# Mutating a minibinder against a DUF7770 domain

The target was a DUF7770 domain-containing protein from Fomitopsidaceae.

Target sequence: MALGVINRDSFDPVDLHALVTHVVLFGGPEDEASGPSAILHWRMLLRLEGGGSVTLNMIPQGRPSLDGVLYVRSDKAAAPPDSIDMCEYAASRPITVDTVLAFIQRNKLHRYRYDACGSGCRWWCYCVLDDMARAGMVPKGSGHKYWAHIGALADLDPMRYPDWRRGEFL

Starting binder: QPIEEMKITELTPEQKEFLRNLIDRMIGGKLKRSEATPKERQYLRMYERNFLADPSLYDILFG

Predicted complex (target, then binder):
């Protein structure tokens, strides 16, 4: 199984040129087949000027492989449909979807391996956001703000916001 | 004044260093939130409240 797979099957290449107004991290149910899991599956959504969005969704390939696949999906909706929790970060300079995808690939952020429990989507989202903040794409400290958001909620709802599990960037 | 009610700008240099070290350990995976001491938890709550209100405070601790 190959590390660093990017699946673009549901991505509209016209969106490469679209300006990103906000980077949105959102958490919701993984799917209905997973049952009543308390843990949120976190994803990154790029909200587009003019409407619509592109979602970046890191998902493990499944046993025995812990290697992630980054799913890139275009959507006409500007908001995630099943979000339970959401954090928005305004773009700090003109960036396009292509800017973000190129940044992810150049910095090997698509090369992500989950831990043995198959968890780590929150850590992937944090790392990508924090790297974007250091690169000036979102406000400085945005990664720390996301981390603080999760931490504050962990005291209130530790089932939904458990201790972090971290994959590896290889 | 209790630590968790303070602003990051009001911390002494020694308190800022303690906070930086704490946050580095937690983000780095060397300290779980569930295992933090009462003092560490007071600092964490203060940090979280400050950063949720104003993430530009990043430079005061990490700049």
């Amino acid at each position: 199984m190959a590390l660093g797979v990017i699946n673009r099957d549901s991505f509209d290449p016209v969106d490469l040129h679209a300006l990103v107004t906000h980077v949105v991290l959102f958490g919701g149910p993984e799917d209905e087949a997973s049952g009543p899991s308390a843990i949120l599956h976190w994803r990154m959504l790029l909200r587009l000027e003019g409407g619509g969005s592109v979602t970046l969704n890191m998902i493990p390939q499944g046993r025995p492989s812990l290697d992630g696949v980054l799913y890139v999906r275009s959507d006409k909706a500007a908001a995630p449909p099943d979000s339970i929790d959401m954090c928005e970060y305004a773009a700090s300079r003109p960036i396009t979807v292509d800017t973000v995808l190129a940044f992810i690939q150049r910095n090997k952020l698509h090369r992500y391996r989950y831990d043995a429990c198959g968890s780590g989507c929150r850590w992937w989202c944090y790392c990508v956001l924090d790297d974007m903040a250091r690169a000036g794409m979102v406000p400085k400290g945005s990664g720390h703000k996301y981390w603080a958001h999760i931490g504050a909620l962990a005291d209130l709802d530790p089932m939904r916001y458990p201790d972090w599990r971290r994959g590896e960037f290889l | 004044q209790p630590i968790e009610e303070m602003k990051i700008t009001e911390l002494t240099p020694e308190q800022k260093e303690f906070l930086r070290n704490l946050i580095d350990r937690m983000i780095g995976g060397k300290l779980k939130r569930s295992e933090a001491t009462p003092k560490e938890r007071q600092y964490l709550r203060m940090y979280e409240r400050n950063f949720l209100a104003d993430p530009s405070l990043y430079d005061i601790l990490f700049g």

Nothing was measured in the lab: every structure and every effect on binding described here is a computed prediction.

## 1. A36L

The binder's Ala36 sat in a loop, without steady target contact. For the A36L mutant, predicted affinity held steady. Leucine found no partner either, and a hydrogen bond from the binder's Ser34 to the target's Asp163 disappeared at no evident cost. The starting design remained the template, the best design so far.

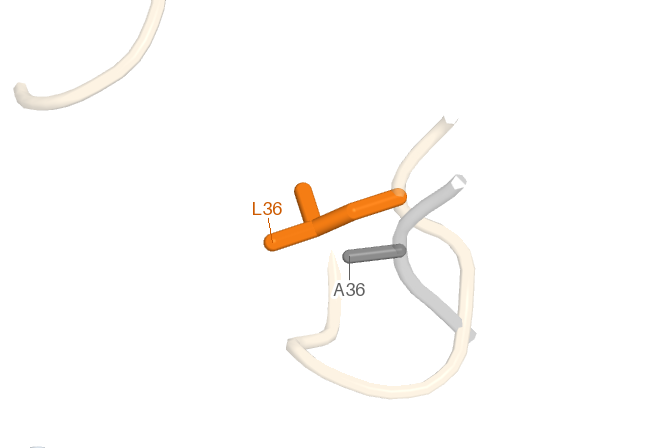
A36L, with no target residue near enough to draw; close-ups show the old side chain in gray, the new in orange and target residues in blue. In every panel, a dashed line is a polar contact in that particular model; a bond that most other predictions lack is treated as absent in the text.

## 2. L52H and F62Q

Leu52, in the binder's second helix, rested against the target's Ala148 and His149, while Phe62, in the third, lay against the target's His144. The predicted outcome for L52H with F62Q was a large loss of affinity, and both were discarded. Neither new residue kept a steady contact. Replacing hydrophobic side chains with more polar ones probably undid useful packing, though the blame could not be divided between them.

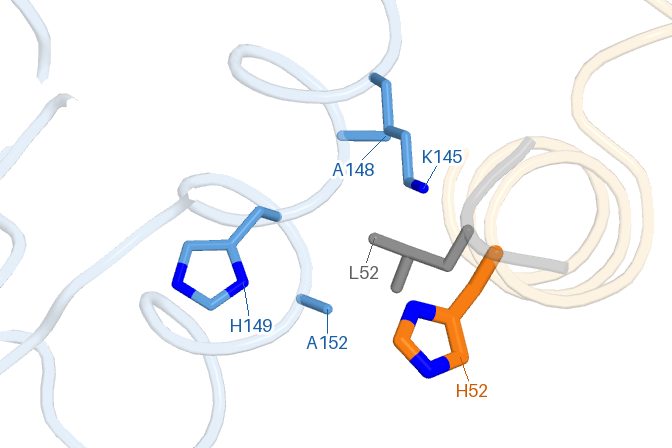
L52H beside the target's Lys145, Ala148, His149 and Ala152.

## 3. P55L and I60E

In the binder's third helix, Pro55 touched the target's Lys145, and Ile60 had no steady partner. With P55L and I60E, predicted binding was stronger than for the template. Leu55 kept the Lys145 contact and also reached the target's Gly141, whereas Glu60 stayed off the interface. Leucine's longer reach was a plausible cause, but neither mutation was tested alone. Both entered the template.

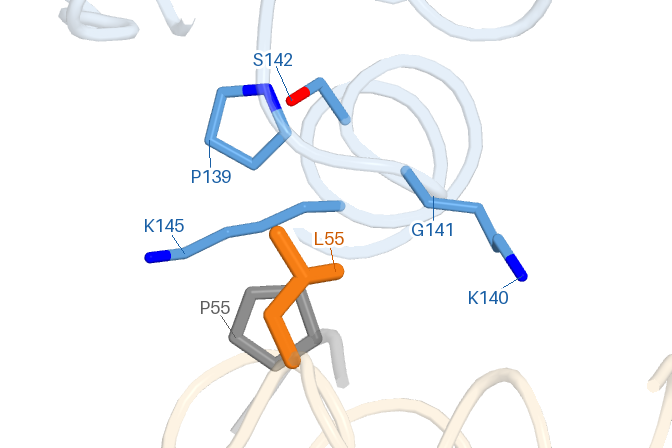
P55L with the target's Pro139, Lys140, Gly141, Ser142 and Lys145.

## 4. G29K and D59S

The binder's loop residue Gly29 grazed the target's Arg166, and Asp59, in helix 3, formed a salt bridge with the target's Lys140. Given G29K and D59S, the binder ended up binding far worse in the prediction. Lys29 had no steady contact, and Ser59 only brushed Lys140. The lost charge pair may have mattered, as may the loss of glycine, which permits backbone turns that other residues resist. Neither mutation was kept.

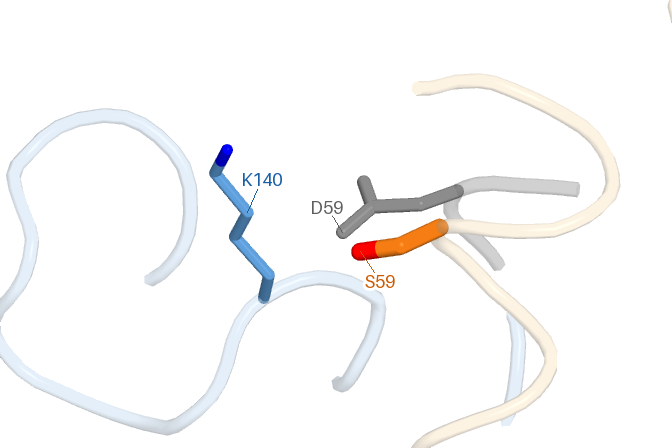
D59S next to the target's Lys140.

## 5. G29Y and F62S

This mutant replaced the binder's Gly29, at the fringe of the target's Arg166, and Phe62, which leaned on the target's His144. Here G29Y and F62S sharply lowered predicted binding, and the template stood. The binder could not be placed reliably on the target, so no new contacts could be read. Each position had now figured in two heavy losses, suggesting that the flexible glycine, the aromatic ring or both were important.

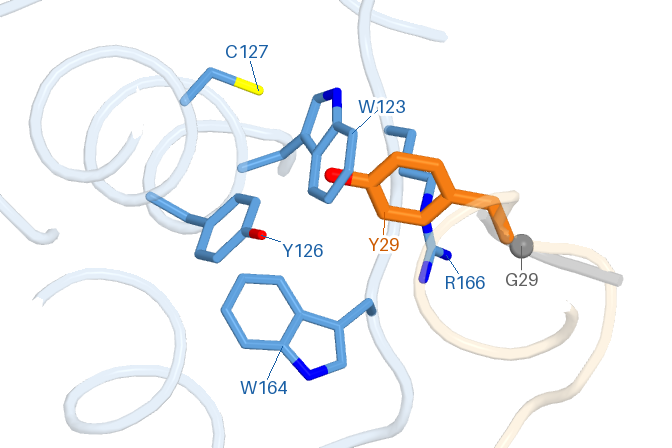
G29Y laid onto the template's pose, near the target's Trp123, Tyr126, Cys127, Trp164 and Arg166.

## 6. A36L

The binder's Ala36, still without a steady partner in its loop, was changed to leucine in the updated template. The predicted grip on the target stayed much as it was. Leu36 again made no lasting contact. The binder's Lys32 and Ser34 let go of the target's Asp163, and its Tyr47 lost a hydrogen bond to the target's His144, so these links seemed dispensable. Alanine was retained.

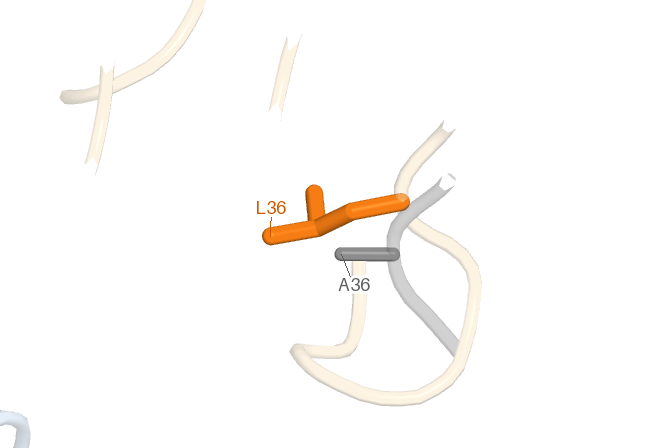
A36L, with no target residue within drawing range.

## 7. E48F

Glu48, in the binder's second helix, lay against the target's Ala148 and Gly151. For the E48F mutant, predicted affinity declined steeply, and it was dropped. Phenylalanine kept both contacts and added the target's Trp147 and Ala152, while the binder's Phe51 reached the target's Lys145. However, the binder's Leu44 came away from Trp147, and Lys32 and Ser34 from Asp163. A rigid ring may have been too bulky here, displacing its neighbours even as it touched more of the target.

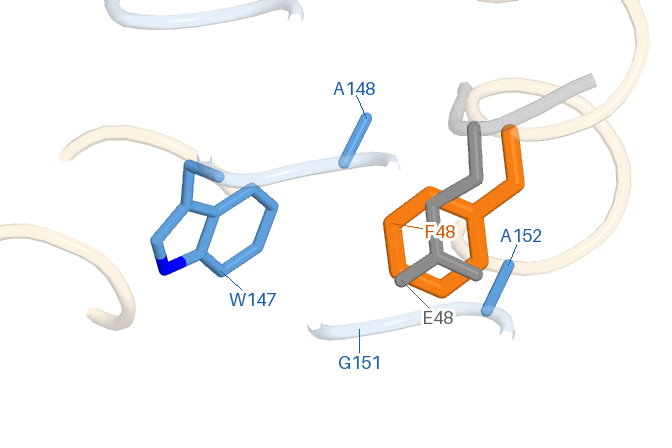
E48F against the target's Trp147, Ala148, Gly151 and Ala152.

## 8. F51M

Phe51, a turn further along the same binder helix, pressed against the target's His144. The prediction for F51M was a large gain of affinity. Methionine kept that contact, and the binder's Leu55 now also reached the target's Pro139. A slimmer, flexible hydrophobic side chain may have let the surfaces settle together, although the modest change in contacts did not fully explain so large an effect. F51M joined the template.

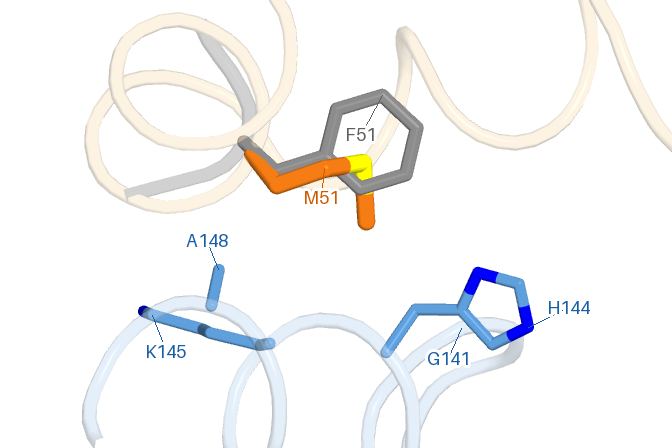
F51M among the target's Gly141, His144, Lys145 and Ala148.

## 9. R33S

From a binder loop, Arg33 lay against the target's Gly151, hydrogen-bonded to its backbone and formed a salt bridge with the target's Asp155. Predicted binding strength for R33S seemed level with the template, which was kept. Serine gave up all these interactions and merely skimmed the target's Asp163, and the binder's Tyr47 lost touch with the target's Trp147. Arginine's polar bonds may have done little more than replace those it could make with water.

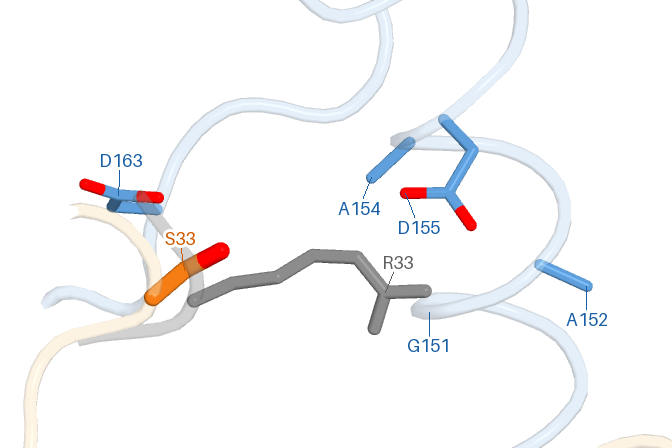
R33S with the target's Gly151, Ala152, Ala154, Asp155 and Asp163.

## 10. L55M and Y58N

In binder helix 3, Leu55 touched the target's Pro139, Gly141, Ser142 and Lys145, while Tyr58 covered its Lys140, Gly141 and His144. With L55M and Y58N, the binder was predicted to bind about as well as before.

Met55 lost only Gly141, and Asn58 kept only His144, now with a hydrogen bond. Elsewhere, the binder's Met51 gained Lys145 and Ala148, and its Glu48 gained Ala152, while its Leu52 left Ala148 and its Tyr47 lost the bond to His144. Gains and losses apparently balanced, and neither mutation was adopted.

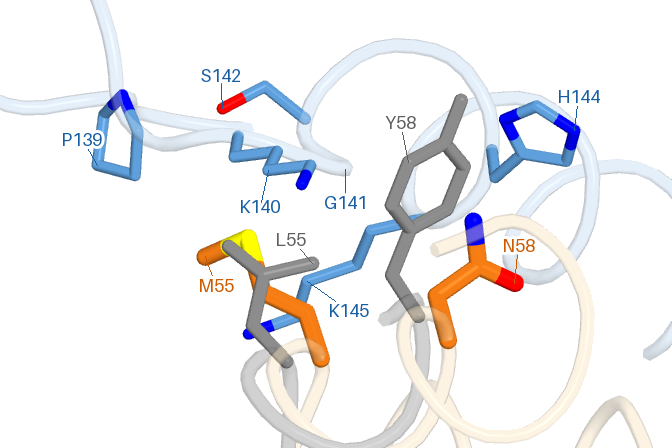
L55M and Y58N along the target's Pro139, Lys140, Gly141, Ser142, His144 and Lys145.

## 11. K32E and R45M

The binder's loop residue Lys32 lightly touched the target's Asp163, and Arg45, in helix 2, had a salt bridge to the target's Asp155 in this template. Here K32E and R45M kept predicted binding steady, so the template was unchanged. Met45 had no stable contact. Glu32 formed a salt bridge with the target's Arg166 but also sat against the like-charged Asp163, so attraction and repulsion may have cancelled.

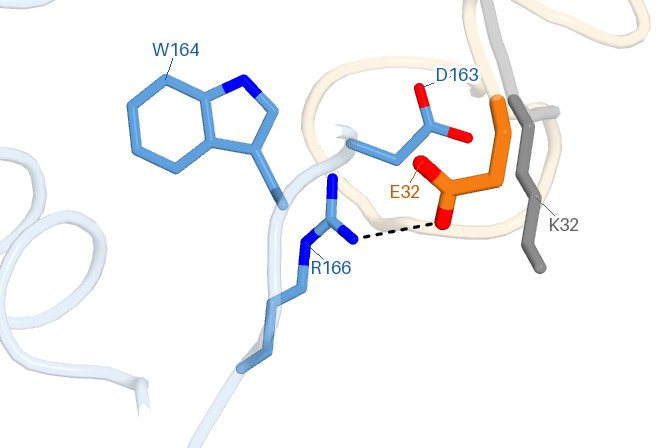
K32E near the target's Asp163, Trp164 and Arg166.

## 12. R45M and E48L

In binder helix 2, Arg45 paired with the target's Asp155, and Glu48 rested on the target's Ala148 and Gly151. The binder was altered by R45M and E48L, and its modelled grip was about the same. Met45 hardly reached Asp155, while Leu48 kept glutamate's contacts and added the target's Trp147. Since leucine was tolerated in this pair, phenylalanine's earlier penalty more likely reflected size or shape than lost charge. Neither mutation was carried forward.

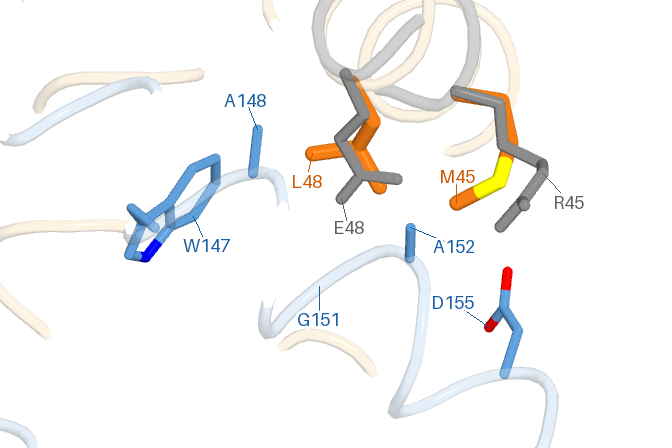
E48L and R45M facing the target's Trp147, Ala148, Gly151, Ala152 and Asp155.

## 13. I27V

Ile27, in the binder's first helix, nestled among the target's Trp123, Tyr126, His144 and Trp147, and made a backbone hydrogen bond to the target's Arg166. For the I27V mutant, predicted affinity held steady. Valine, one carbon smaller, lost Trp123 and His144 but kept the rest, which was apparently enough. The template retained isoleucine.

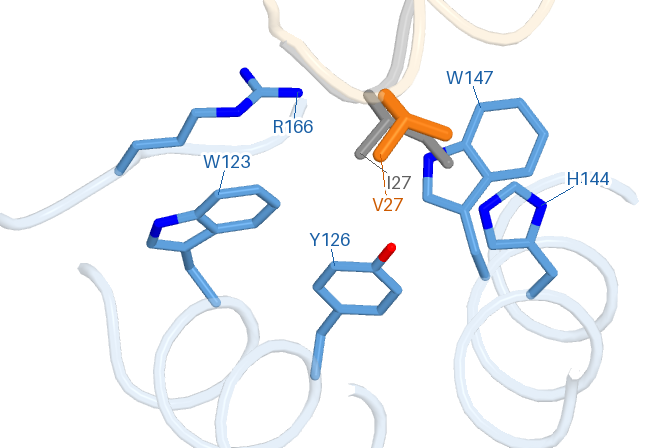
I27V among the target's Trp123, Tyr126, His144, Trp147 and Arg166.

## 14. R33N

The binder's Arg33, linked from its loop to the target's Gly151 and Asp155, was replaced with asparagine. The predicted outcome was no real change in affinity, and arginine stayed. Asn33 made no steady contact. As with serine, this suggested that a well-connected residue could contribute little overall.

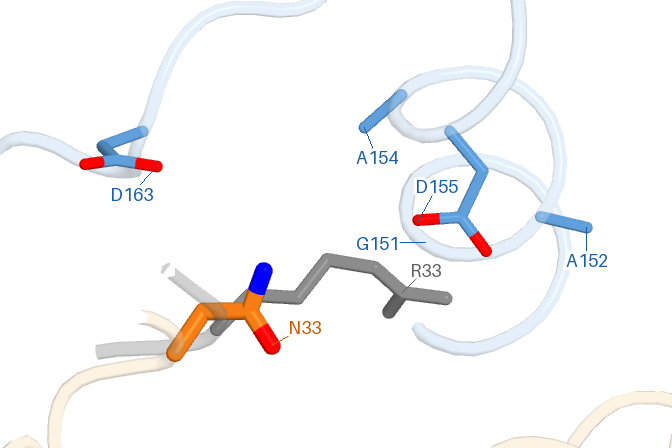
R33N with the target's Gly151, Ala152, Ala154, Asp155 and Asp163.

## 15. R45E

R45E reversed the charge of the binder's Arg45, the helix 2 partner of the target's Asp155. Computed binding strength seemed level with the template, which stood. Glu45 placed a negative charge near the aspartate without an evident penalty, perhaps because water screened the pair.

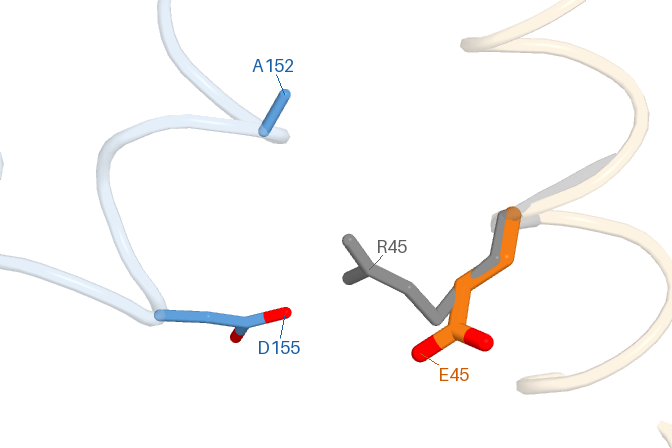
R45E beside the target's Ala152 and Asp155.

## 16. R45Y

R45Y put an aromatic residue where the binder's Arg45 had bridged to the target's Asp155. The binder ended up with about the same predicted affinity, and the mutation was not kept. Tyr45 hydrogen-bonded to Asp155 instead. With methionine, glutamate and tyrosine all tolerated, this position seemed to have little influence.

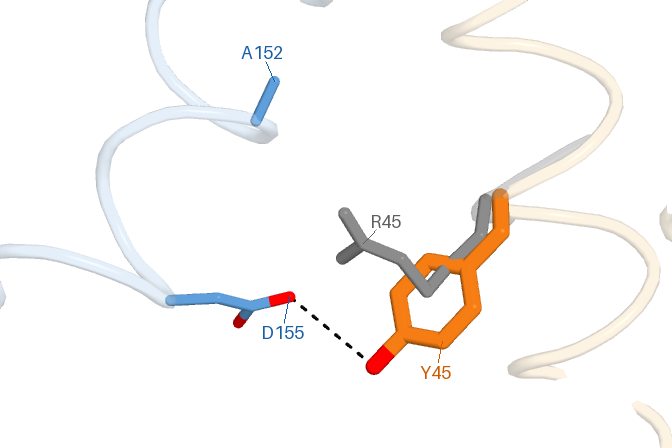
R45Y beside the target's Ala152 and Asp155.

## The final design

The best design was mutant 8, carrying F51M, P55L and I60E. Its interface was modelled with confidence, and it was predicted to bind far better than the starting binder.

Final binder: QPIEEMKITELTPEQKEFLRNLIDRMIGGKLKRSEATPKERQYLRMYERNMLADLSLYDELFG

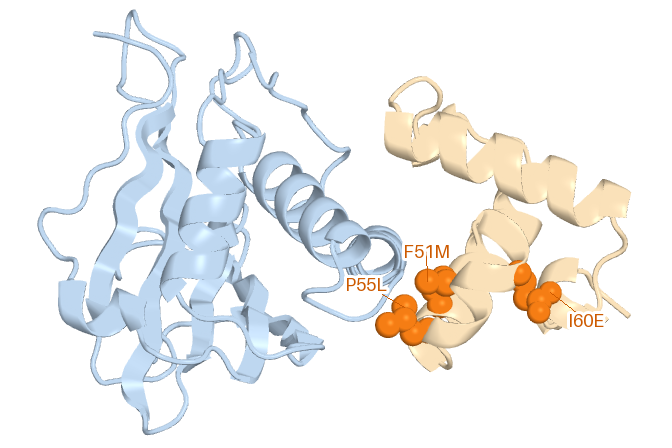
The final complex, with the target in pale blue, the binder in pale orange and side chains that differ from the start as orange spheres.

## What the predictions favored

The predictions favored close, largely hydrophobic packing along the target helix bearing His144, Lys145, Trp147 and Ala148. The binder's Ile23, Met26, Ile27, Leu44 and Tyr47 surrounded Trp147. Of these, only position 27 was varied, and it accepted valine. The clearest preference was for flexible methionine over phenylalanine at binder position 51, against His144. Leucine at 55, introduced with Glu60, extended the packing toward the target's Pro139 and Gly141, and methionine at 55 was tolerated alongside Asn58.

The predictions also favored keeping the binder's Gly29, hydrophobic Leu52, aromatic Phe62, and acidic Asp59 opposite the target's Lys140, although each was changed only in double mutants. Binder position 48 accepted glutamate or leucine, but phenylalanine there was a change to avoid. Changes at binder positions 32, 33, 36 and 45 made little predicted difference, so shape fit near His144 and Trp147 appeared more valuable than charge pairing with the target's Asp155 or Asp163.